A phenylalanine in a loop of the target, a STAS/SEC14 domain-containing protein from Asticcacaulis, meets all three binding loops (CDRs) of the nanobody we start from. Every structure and effect described here is a prediction, and none rests on a binding measurement.

Target sequence: MRSRLIFSIDEEQKRITVRYIGDISGNEIVTELTKHLESVGDVWLYDMTFDMRRFEGFVPFEELARLAKHWATIAQGRDVGRKVAIVSNDPLVLARANAYSIEFPTRSFRIFQDMADADLWLDGELTESAAKLVS

Starting nanobody: QVQLQESGGGLVQAGGSLRLSCAASGSTSSIEAMGWYRQAPGKEREQVAGILSDGSTGYADSVKGRFTISRDNDTVYLQMNSLKPEDTAVYYCAAALSSSSRSYSGIHYWGQGTQVTVSS

Co-folded model of the target and the binder:
């Protein structure tokens, strides 16, 4: 299976979906993601879904930190409360849950097992039911 | 290179306990994460539990409250309590490395697996 990152944008709803496929390296993920995010006007107003269900790799912490530095430069704190849904059953992703909030302190993070629940949360229809999926 | 060796599997009655061990050897200083995966007959491999080098842990919903992952140096343990027949599977240890090399990715090392059988 070819490893890749798939970036999709819905400008009307201000939503970005990023899919990780295969064992794509942390360096390639951060490089490609930064490039895509820099190309979107007012990107700090977007909610985001990271679909990691087909991800077979691991993002080293140093790469997550590098992404956080780039994002801080792009957003400059203008993204307060914007939602980030992570869709994964990988225990290493679950173990990293607190790091996401520490590295991206202005955004709201939640981890889901499926895309439908992530979509409901982004729609504002699953605020309390995230407790059903809480790690 | 990193080598992973699982031990501690076996046959146990439902409600019982087992403790799995995974000893890592070789170039272990670069290990950032270790975890346990399992594969039951006729099913896809699934994630069970993971531990990061900073001690943070994560669990699949199906095992929360019953399984505990822990680490002592380069050995990772999975304490499995209140075992159910559904926990029957081959359990695999896995390790992911940190890397300053921009080409490195993924879970890179897998153990050979250890069988856990839970009889009803």
């Amino acid at each position: 299976m070819r490893s890749r990152l798939i970036f999709s944008i819905d400008e009307e709803q201000k939503r970005i979906t990023v899919r990780y496929i295969g064992d794509i390296s942390g360096n390639e993920i951060v490089t490609e993601l930064t490039k895509h995010l820099e190309s979107v006007g007012d990107v700090w107003l977007y909610d985001m879904t990271f679909d990691m269900r087909r991800f077979e790799g691991f993002v080293p912490f140093e790469e997550l930190a590098r992404l956080a530095k780039h994002w801080a430069t792009i957003a400059q704190g203008r993204d307060v409360g914007r939602k980030v849904a992570i869709v994964s059953n990988d225990p290493l992703v679950l173990a990293r849950a607190n790091a996401y909030s520490i590295e991206f302190p202005t955004r709201s993070f939640r981890i889901f097992q499926d895309m439908a629940d992530a979509d409901l949360w982004l729609d504002g229809e699953l605020t309390e039911s995230a407790a059903k999926l809480v790690s | 290179q990193v080598q992973l060796q699982e031990s501690g599997g076996g046959l146990v009655q439902a409600g019982g306990s087992l403790r799995l061990s995974c000893a890592a050897s070789g170039s272990t200083s670069s290990i950032e994460a270790m975890g346990w995966y399992r594969q039951a007959p006729g099913k896809e491999r699934e994630q069970v539990a993971g531990i990061l080098s900073d001690g943070s842990t994560g669990y699949a919903d199906s095992v929360k409250g019953r399984f505990t992952i822990s680490r002592d140096n380069d050995t990772v343990y999975l304490q499995m309590n209140s075992l159910k027949p559904e926990d029957t599977a081959v359990y695999y240890c896995a390790a992911a490395l940190s890397s300053s090399s921009r080409s490195y990715s993924g879970i890179h090392y897998w153990g050979q697996g250890t069988q856990v059988t839970v009889s009803s």

Residues are numbered sequentially along each chain, not by an antibody scheme. The phenylalanine is the target's Phe58, and the binder's Glu32, Ala33, Leu52 and Ala96 rest against it. Nearby, the target presents Pro91, Leu92, Leu94, Ala95 and Arg96 on a helix. Each mutant is made from the best design so far and compared with it, and only improvements are carried forward.

## Thr57Trp

What does Thr57Trp do in the binder's CDR2? It is predicted to impair binding. Threonine grazes the target's Leu94 and Ala95, while tryptophan grazes only Ala95, and the binder's Leu52 loses its packing against target Phe58. The big ring seems to unsettle a neighbor without gaining a hold of its own.

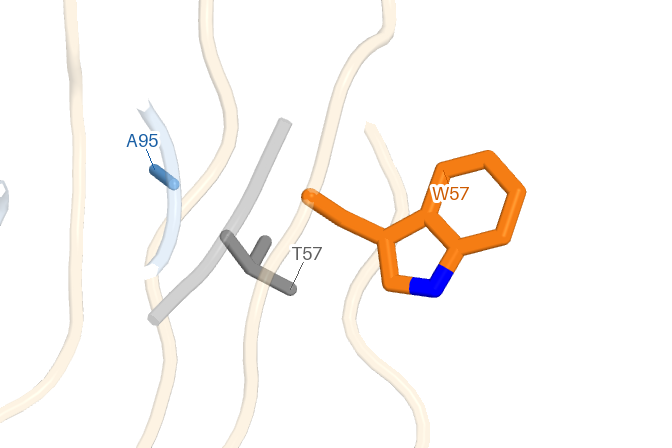
Thr57Trp, with the old side chain in gray, the new one in orange and the target's Ala95 in blue. Throughout, dashed lines are the polar contacts of just the one model drawn; some don't hold up in repeat predictions, and the text doesn't count them.

## Leu52Phe + Ser98Asp

How does the binder take Leu52Phe + Ser98Asp? Predicted binding is sharply reduced, and the mutant cannot be placed reliably on the target. Leu52 lay against the target's Phe58, Ala95 and Arg96, while Ser98 only brushed its Pro60. A rigid ring may not fit the leucine's space, but either mutation could be responsible.

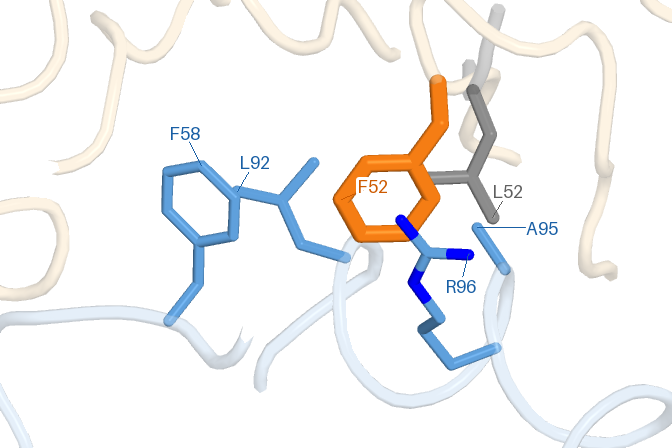
Leu52Phe with the target's Phe58, Leu92, Ala95 and Arg96.

## Glu32Leu

What if Glu32Leu removes a charge from CDR1? This is expected to reduce affinity greatly, and no dependable complex emerges. The glutamate lay along the target's Phe58, Pro60 and Phe61, with a hydrogen bond to the Phe61 backbone and a salt bridge to Arg96. Leucine's side chain can make neither polar bond, which probably explains the loss.

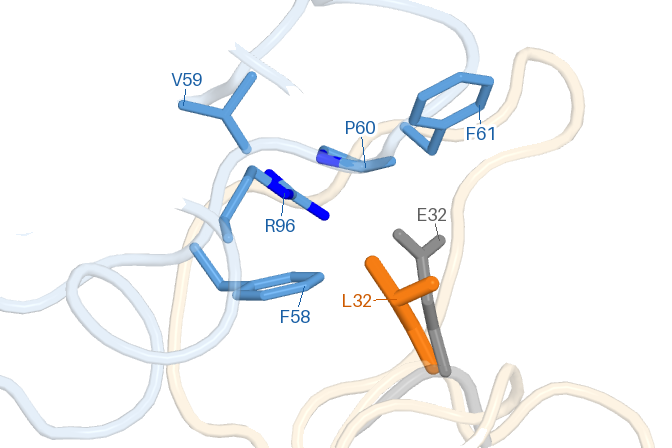
Glu32Leu laid onto the earlier design's pose, with the target's Phe58, Pro60, Phe61 and Arg96.

## Ser56Leu

How does Ser56Leu fare in CDR2? It is predicted to impair binding severely, leaving the binder's placement uncertain. Serine made only light contact with the target's Ala95. That hardly explains so large an effect, though the loop may need something small or polar here.

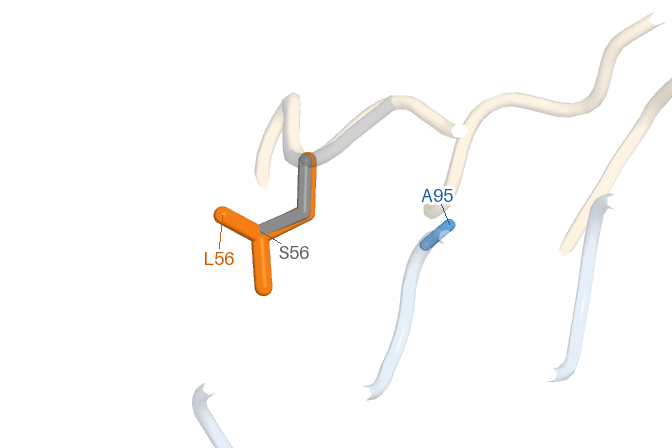
Ser56Leu overlaid on the earlier design's pose, beside the target's Ala95.

## Glu32Lys + Arg102Leu

What comes of giving the binder Glu32Lys + Arg102Leu? Predicted binding is greatly reduced, with no trustworthy model of the complex. Lysine puts a positive charge where glutamate paired with the target's positive Arg96, so repulsion is a likely cause. The binder's Arg102 only skimmed target Ser25, but its replacement may contribute too.

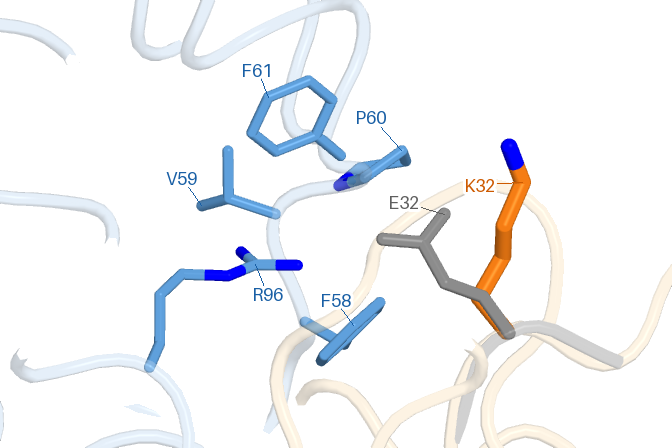
Glu32Lys laid onto the earlier design's pose, with the target's Phe58, Pro60, Phe61 and Arg96.

## Gly58Leu

What happens when Gly58Leu adds a side chain to CDR2? The mutation is expected to reduce affinity steeply, and the binder finds no convincing position. Its glycine lay lightly against the target's Pro91, Leu94 and Ala95. With the backbone so near that helix, there is probably too little room for leucine.

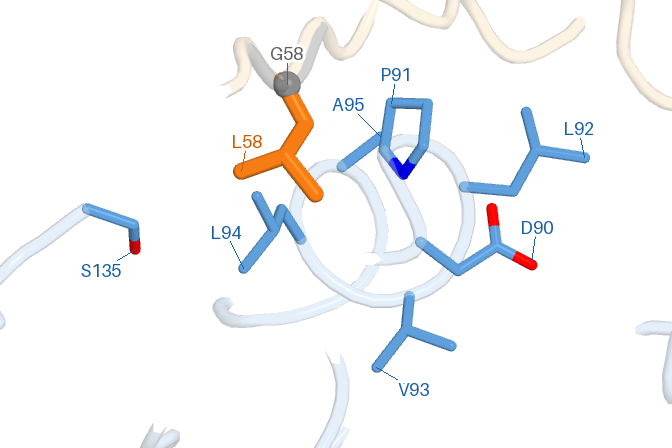
Gly58Leu overlaid on the earlier design's pose, with target residues including Pro91, Leu94 and Ala95.

## Gly106Leu

And the same exchange in CDR3, Gly106Leu? Predicted binding is strongly reduced, and how the mutant would sit is unclear. The glycine skirted the target's Glu56, Gly57 and Phe58. Leucine may crowd that loop, or prevent a backbone bend that comes easily to glycine.

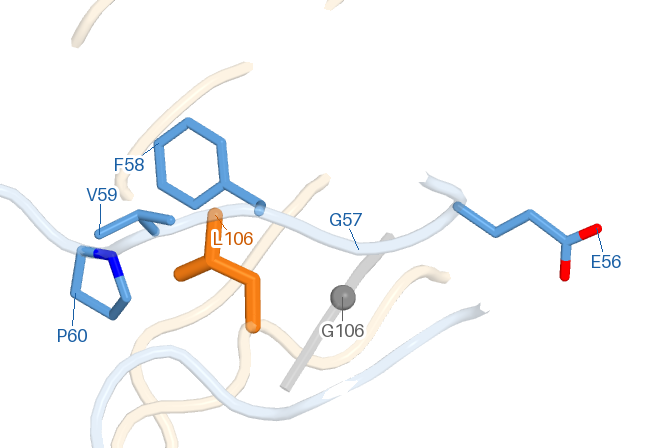
Gly106Leu laid onto the earlier design's pose, with the target's Glu56 through Pro60.

## Ile107Leu

Does Ile107Leu, which moves a methyl branch in CDR3, make a difference? It is predicted to improve binding, and the mutant becomes the best design so far. Isoleucine brushed the target's Glu56, Gly57 and Phe58, whereas leucine brushes Glu56, Phe58 and Leu92. The contacts stay light, but the new shape may better suit the hydrophobic surface of those last two residues.

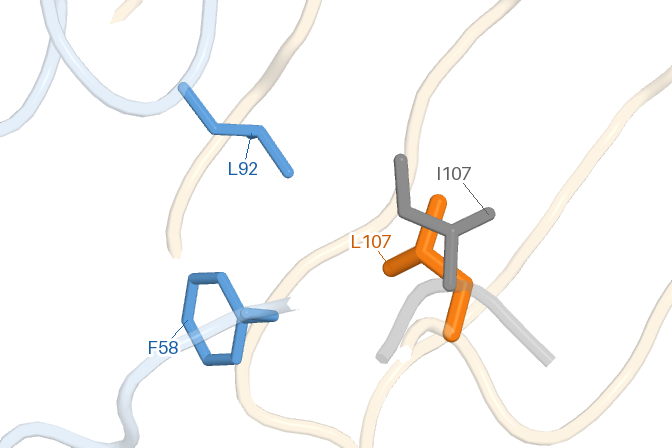
Ile107Leu with the target's Phe58 and Leu92.

## Gly58Ala + Ser98Pro

What is the effect of stiffening the binder's backbone with Gly58Ala + Ser98Pro? The pair is predicted to impair binding heavily. Light contacts do become firmer: alanine presses on the target's Pro91, Leu94 and Ala95, and proline on its Pro60. However, the binder's Glu32 loses its salt bridge to target Arg96, and its Ser105 no longer rests on target Ser25. The local gains apparently cost more elsewhere, though neither mutation can be singled out.

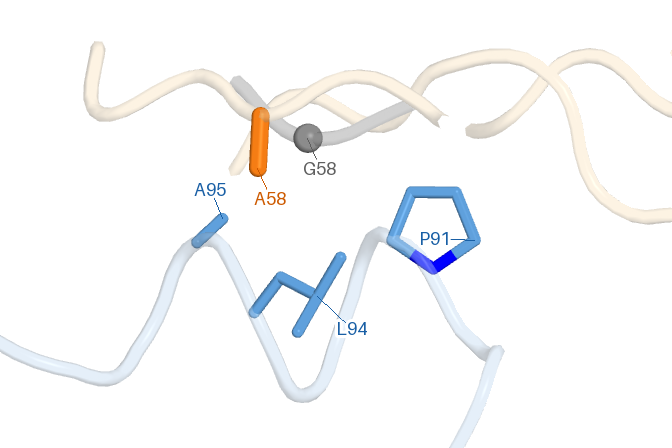
Gly58Ala with the target's Pro91, Leu94 and Ala95.

## Met34Ile + Tyr59Met

Where does Met34Ile + Tyr59Met leave the binder? Predicted binding is improved, and both mutations are carried forward with Leu107. Before and after, position 34 in CDR1 grazes the target's Leu92, and position 59 in CDR2 grazes its Pro91 and Leu94. These contacts reveal neither the reason for the gain nor which mutation supplies it.

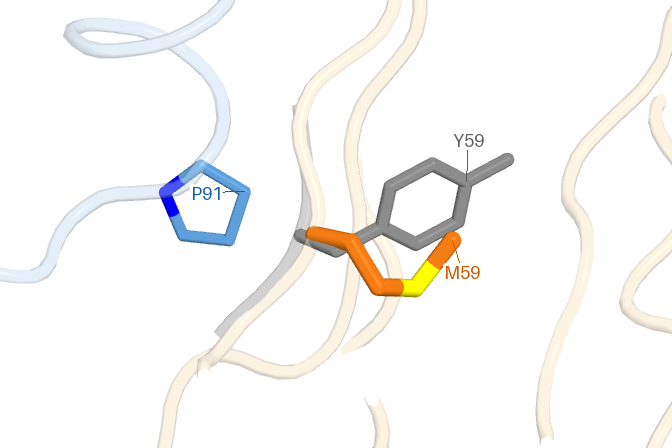
Tyr59Met beside the target's Pro91.

## Leu52Asp

What does an acid do in CDR2, as in Leu52Asp? It is expected to reduce affinity by a wide margin. Leucine nestled against the target's Phe58, Ala95 and Arg96, but aspartate loses Phe58 and only just reaches the other two, forming no salt bridge. The binder's Ser56 also loses the close contact it had by now with target Ala95. This spot appears to need hydrophobic bulk despite the nearby arginine.

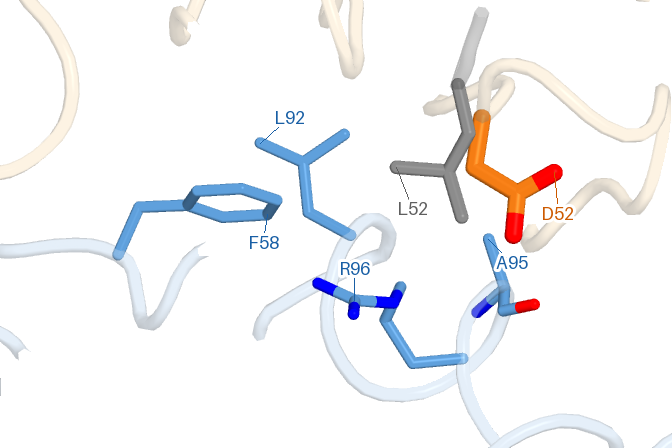
Leu52Asp with the target's Phe58, Leu92, Ala95 and Arg96.

## Ile34Thr

Does it matter if Ile34Thr makes CDR1 more polar? Predicted binding is essentially unchanged, so isoleucine stays. Both residues make only glancing contact with the target's Leu92, which suggests that the interface depends little on a fully hydrophobic side chain here.

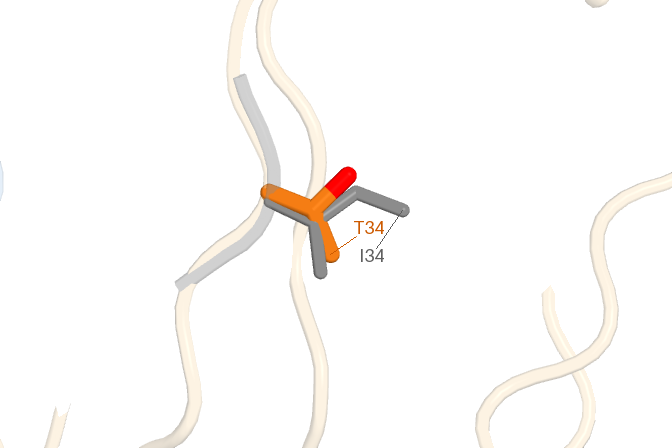
Ile34Thr, with no target residue close enough to be drawn.

## Leu107Ser

How does CDR3 respond to Leu107Ser? The mutation is predicted to impair binding severely. In the best design so far, leucine merely brushes the target's Glu56. Serine keeps no consistent contact with the target, and the binder shifts position. The leucine may therefore matter mainly as a support for the loop's shape.

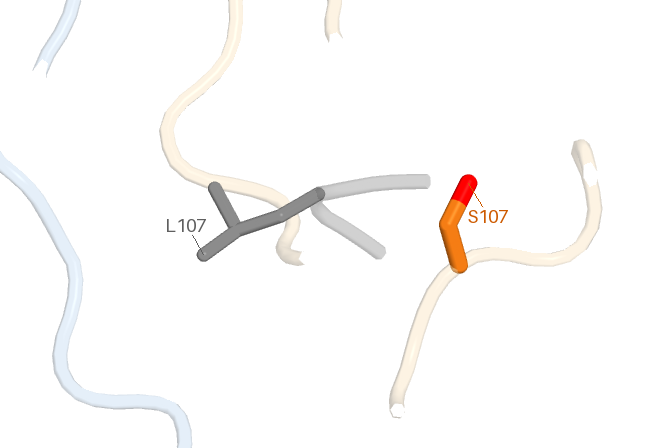
Leu107Ser, with the old binder laid onto the new pose and no target residue near enough to be drawn.

## Tyr104Asn

What follows when Tyr104Asn takes a ring out of CDR3? Predicted binding is about the same, and tyrosine is retained. Either side chain just skims the target's Ser25, so the ring seems to add little to the interface.

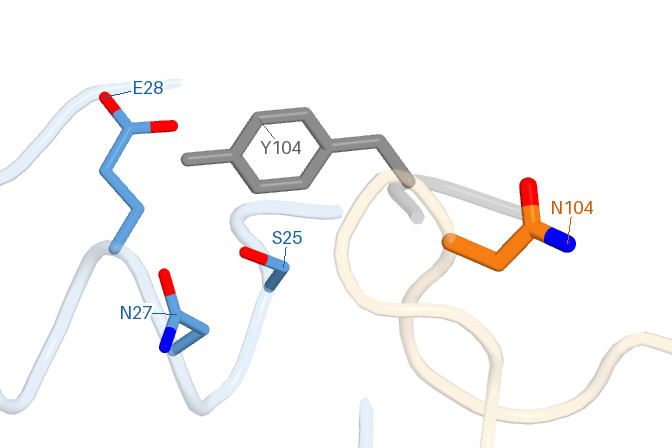
Tyr104Asn with the target's Ser25, Asn27 and Glu28.

## Leu52His + Ser98Ile

How about Leu52His + Ser98Ile in the binder? Together they are expected to reduce affinity greatly, and the complex cannot be modelled with confidence. Leu52 sat against the target's Phe58, Ala95 and Arg96, while Ser98 grazed its Pro60. A poor fit for the polar histidine ring would agree with the other replacements of Leu52, although the isoleucine may share the blame.

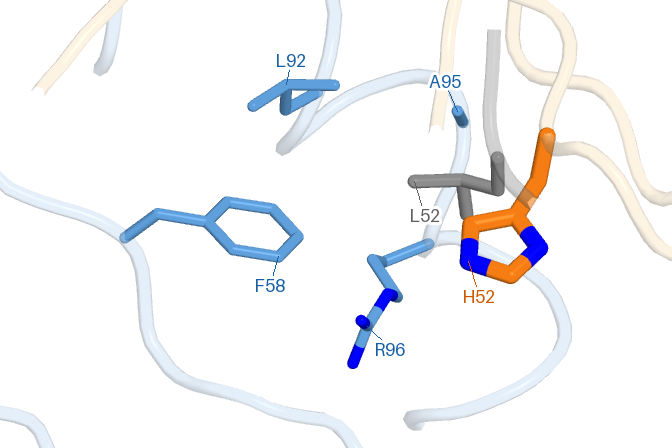
Leu52His with the target's Phe58, Leu92, Ala95 and Arg96.

## Ser98Lys

What does Ser98Lys do on its own in CDR3? It is expected to enhance affinity, and it joins the best design so far. Serine brushed only the target's Pro60, and the longer lysine also reaches the edge of its Glu62. Attraction between opposite charges is a plausible reason, though no salt bridge appears. The earlier mutations at this position all came paired with others, so they say little about it.

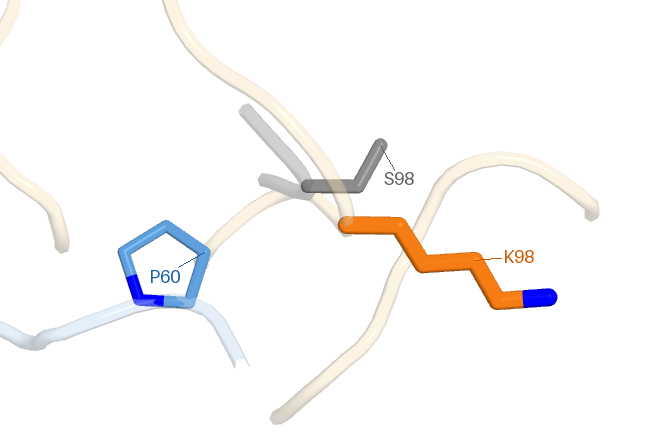
Ser98Lys beside the target's Pro60.

## Ala33Trp + Thr57Ile

What happens when Ala33Trp + Thr57Ile changes CDR1 and CDR2 together? Predicted binding is drastically reduced, and the binder has no reliable placement on the target. Its Ala33 sat snugly against the target's Phe58 and Leu92, while its Thr57 just touched target Ala95. Tryptophan is probably too large for a space that suits a methyl group, though its effect cannot be separated from that of the isoleucine.

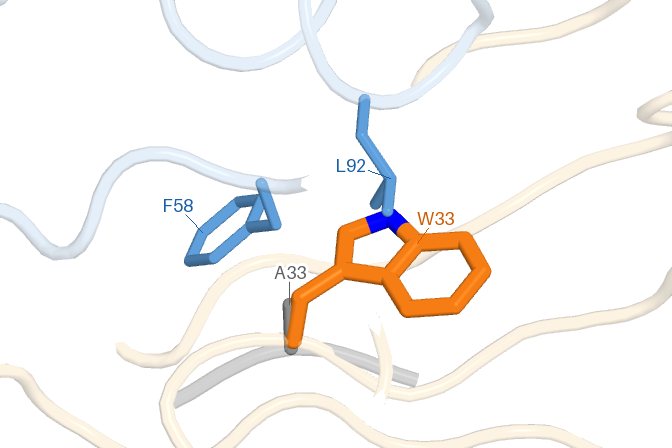
Ala33Trp laid onto the earlier design's pose, with the target's Phe58 and Leu92.

## Ser99Trp

What about Ser99Trp in CDR3? Predicted binding is effectively unchanged, and serine stays. It lightly contacts the target's Glu62, while tryptophan grazes both Glu62 and Pro60. The binder's Ser101 also gains a backbone hydrogen bond to target Ser25, yet these additions bring no clear net benefit.

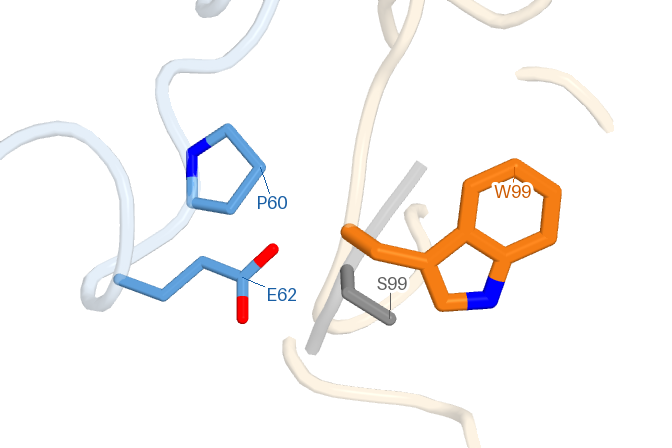
Ser99Trp with the target's Pro60 and Glu62.

## The resulting nanobody

The best design overall carries Met34Ile + Tyr59Met + Ser98Lys + Ile107Leu. Its predicted binding is greatly improved over the starting nanobody, and its interface is modelled with confidence.

Final nanobody: QVQLQESGGGLVQAGGSLRLSCAASGSTSSIEAIGWYRQAPGKEREQVAGILSDGSTGMADSVKGRFTISRDNDTVYLQMNSLKPEDTAVYYCAAALKSSSRSYSGLHYWGQGTQVTVSS

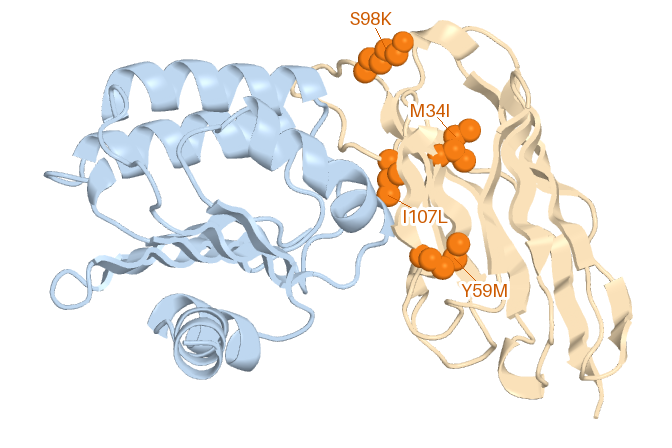
The whole final complex, with the target in pale blue, the binder in pale orange and the side chains that differ from the start as orange spheres.

## What this target wants from a binder

The predictions favor keeping the binder's Glu32, Ala33, Leu52 and Ala96 gathered around the target's Phe58. Glutamate suits position 32, where it bonds to both the Phe61 backbone and Arg96 of the target. Position 33 appears to need a small side chain, and position 52 an aliphatic one of leucine's size. Around this core, the binder's Gln47 rests on target Asp90 and Pro91, its Ser56 on target Ala95, and its Ser105 on target Asp23.

The predicted gains all come from binder positions that touch the target only lightly: leucine at 107, lysine at 98 near the target's Glu62, and Ile34 together with Met59.

The models argue against adding bulk at the binder's Ser56, Thr57, Gly58 and Gly106, and probably at Ala33. They also disfavor removing the acid at 32, putting an acid or probably a ring at 52, and trading Leu107 for a small polar residue. A light contact with this target does not always mean there is room to spare, so the predictions favor leaving the core and its small neighbors intact while refining the edges.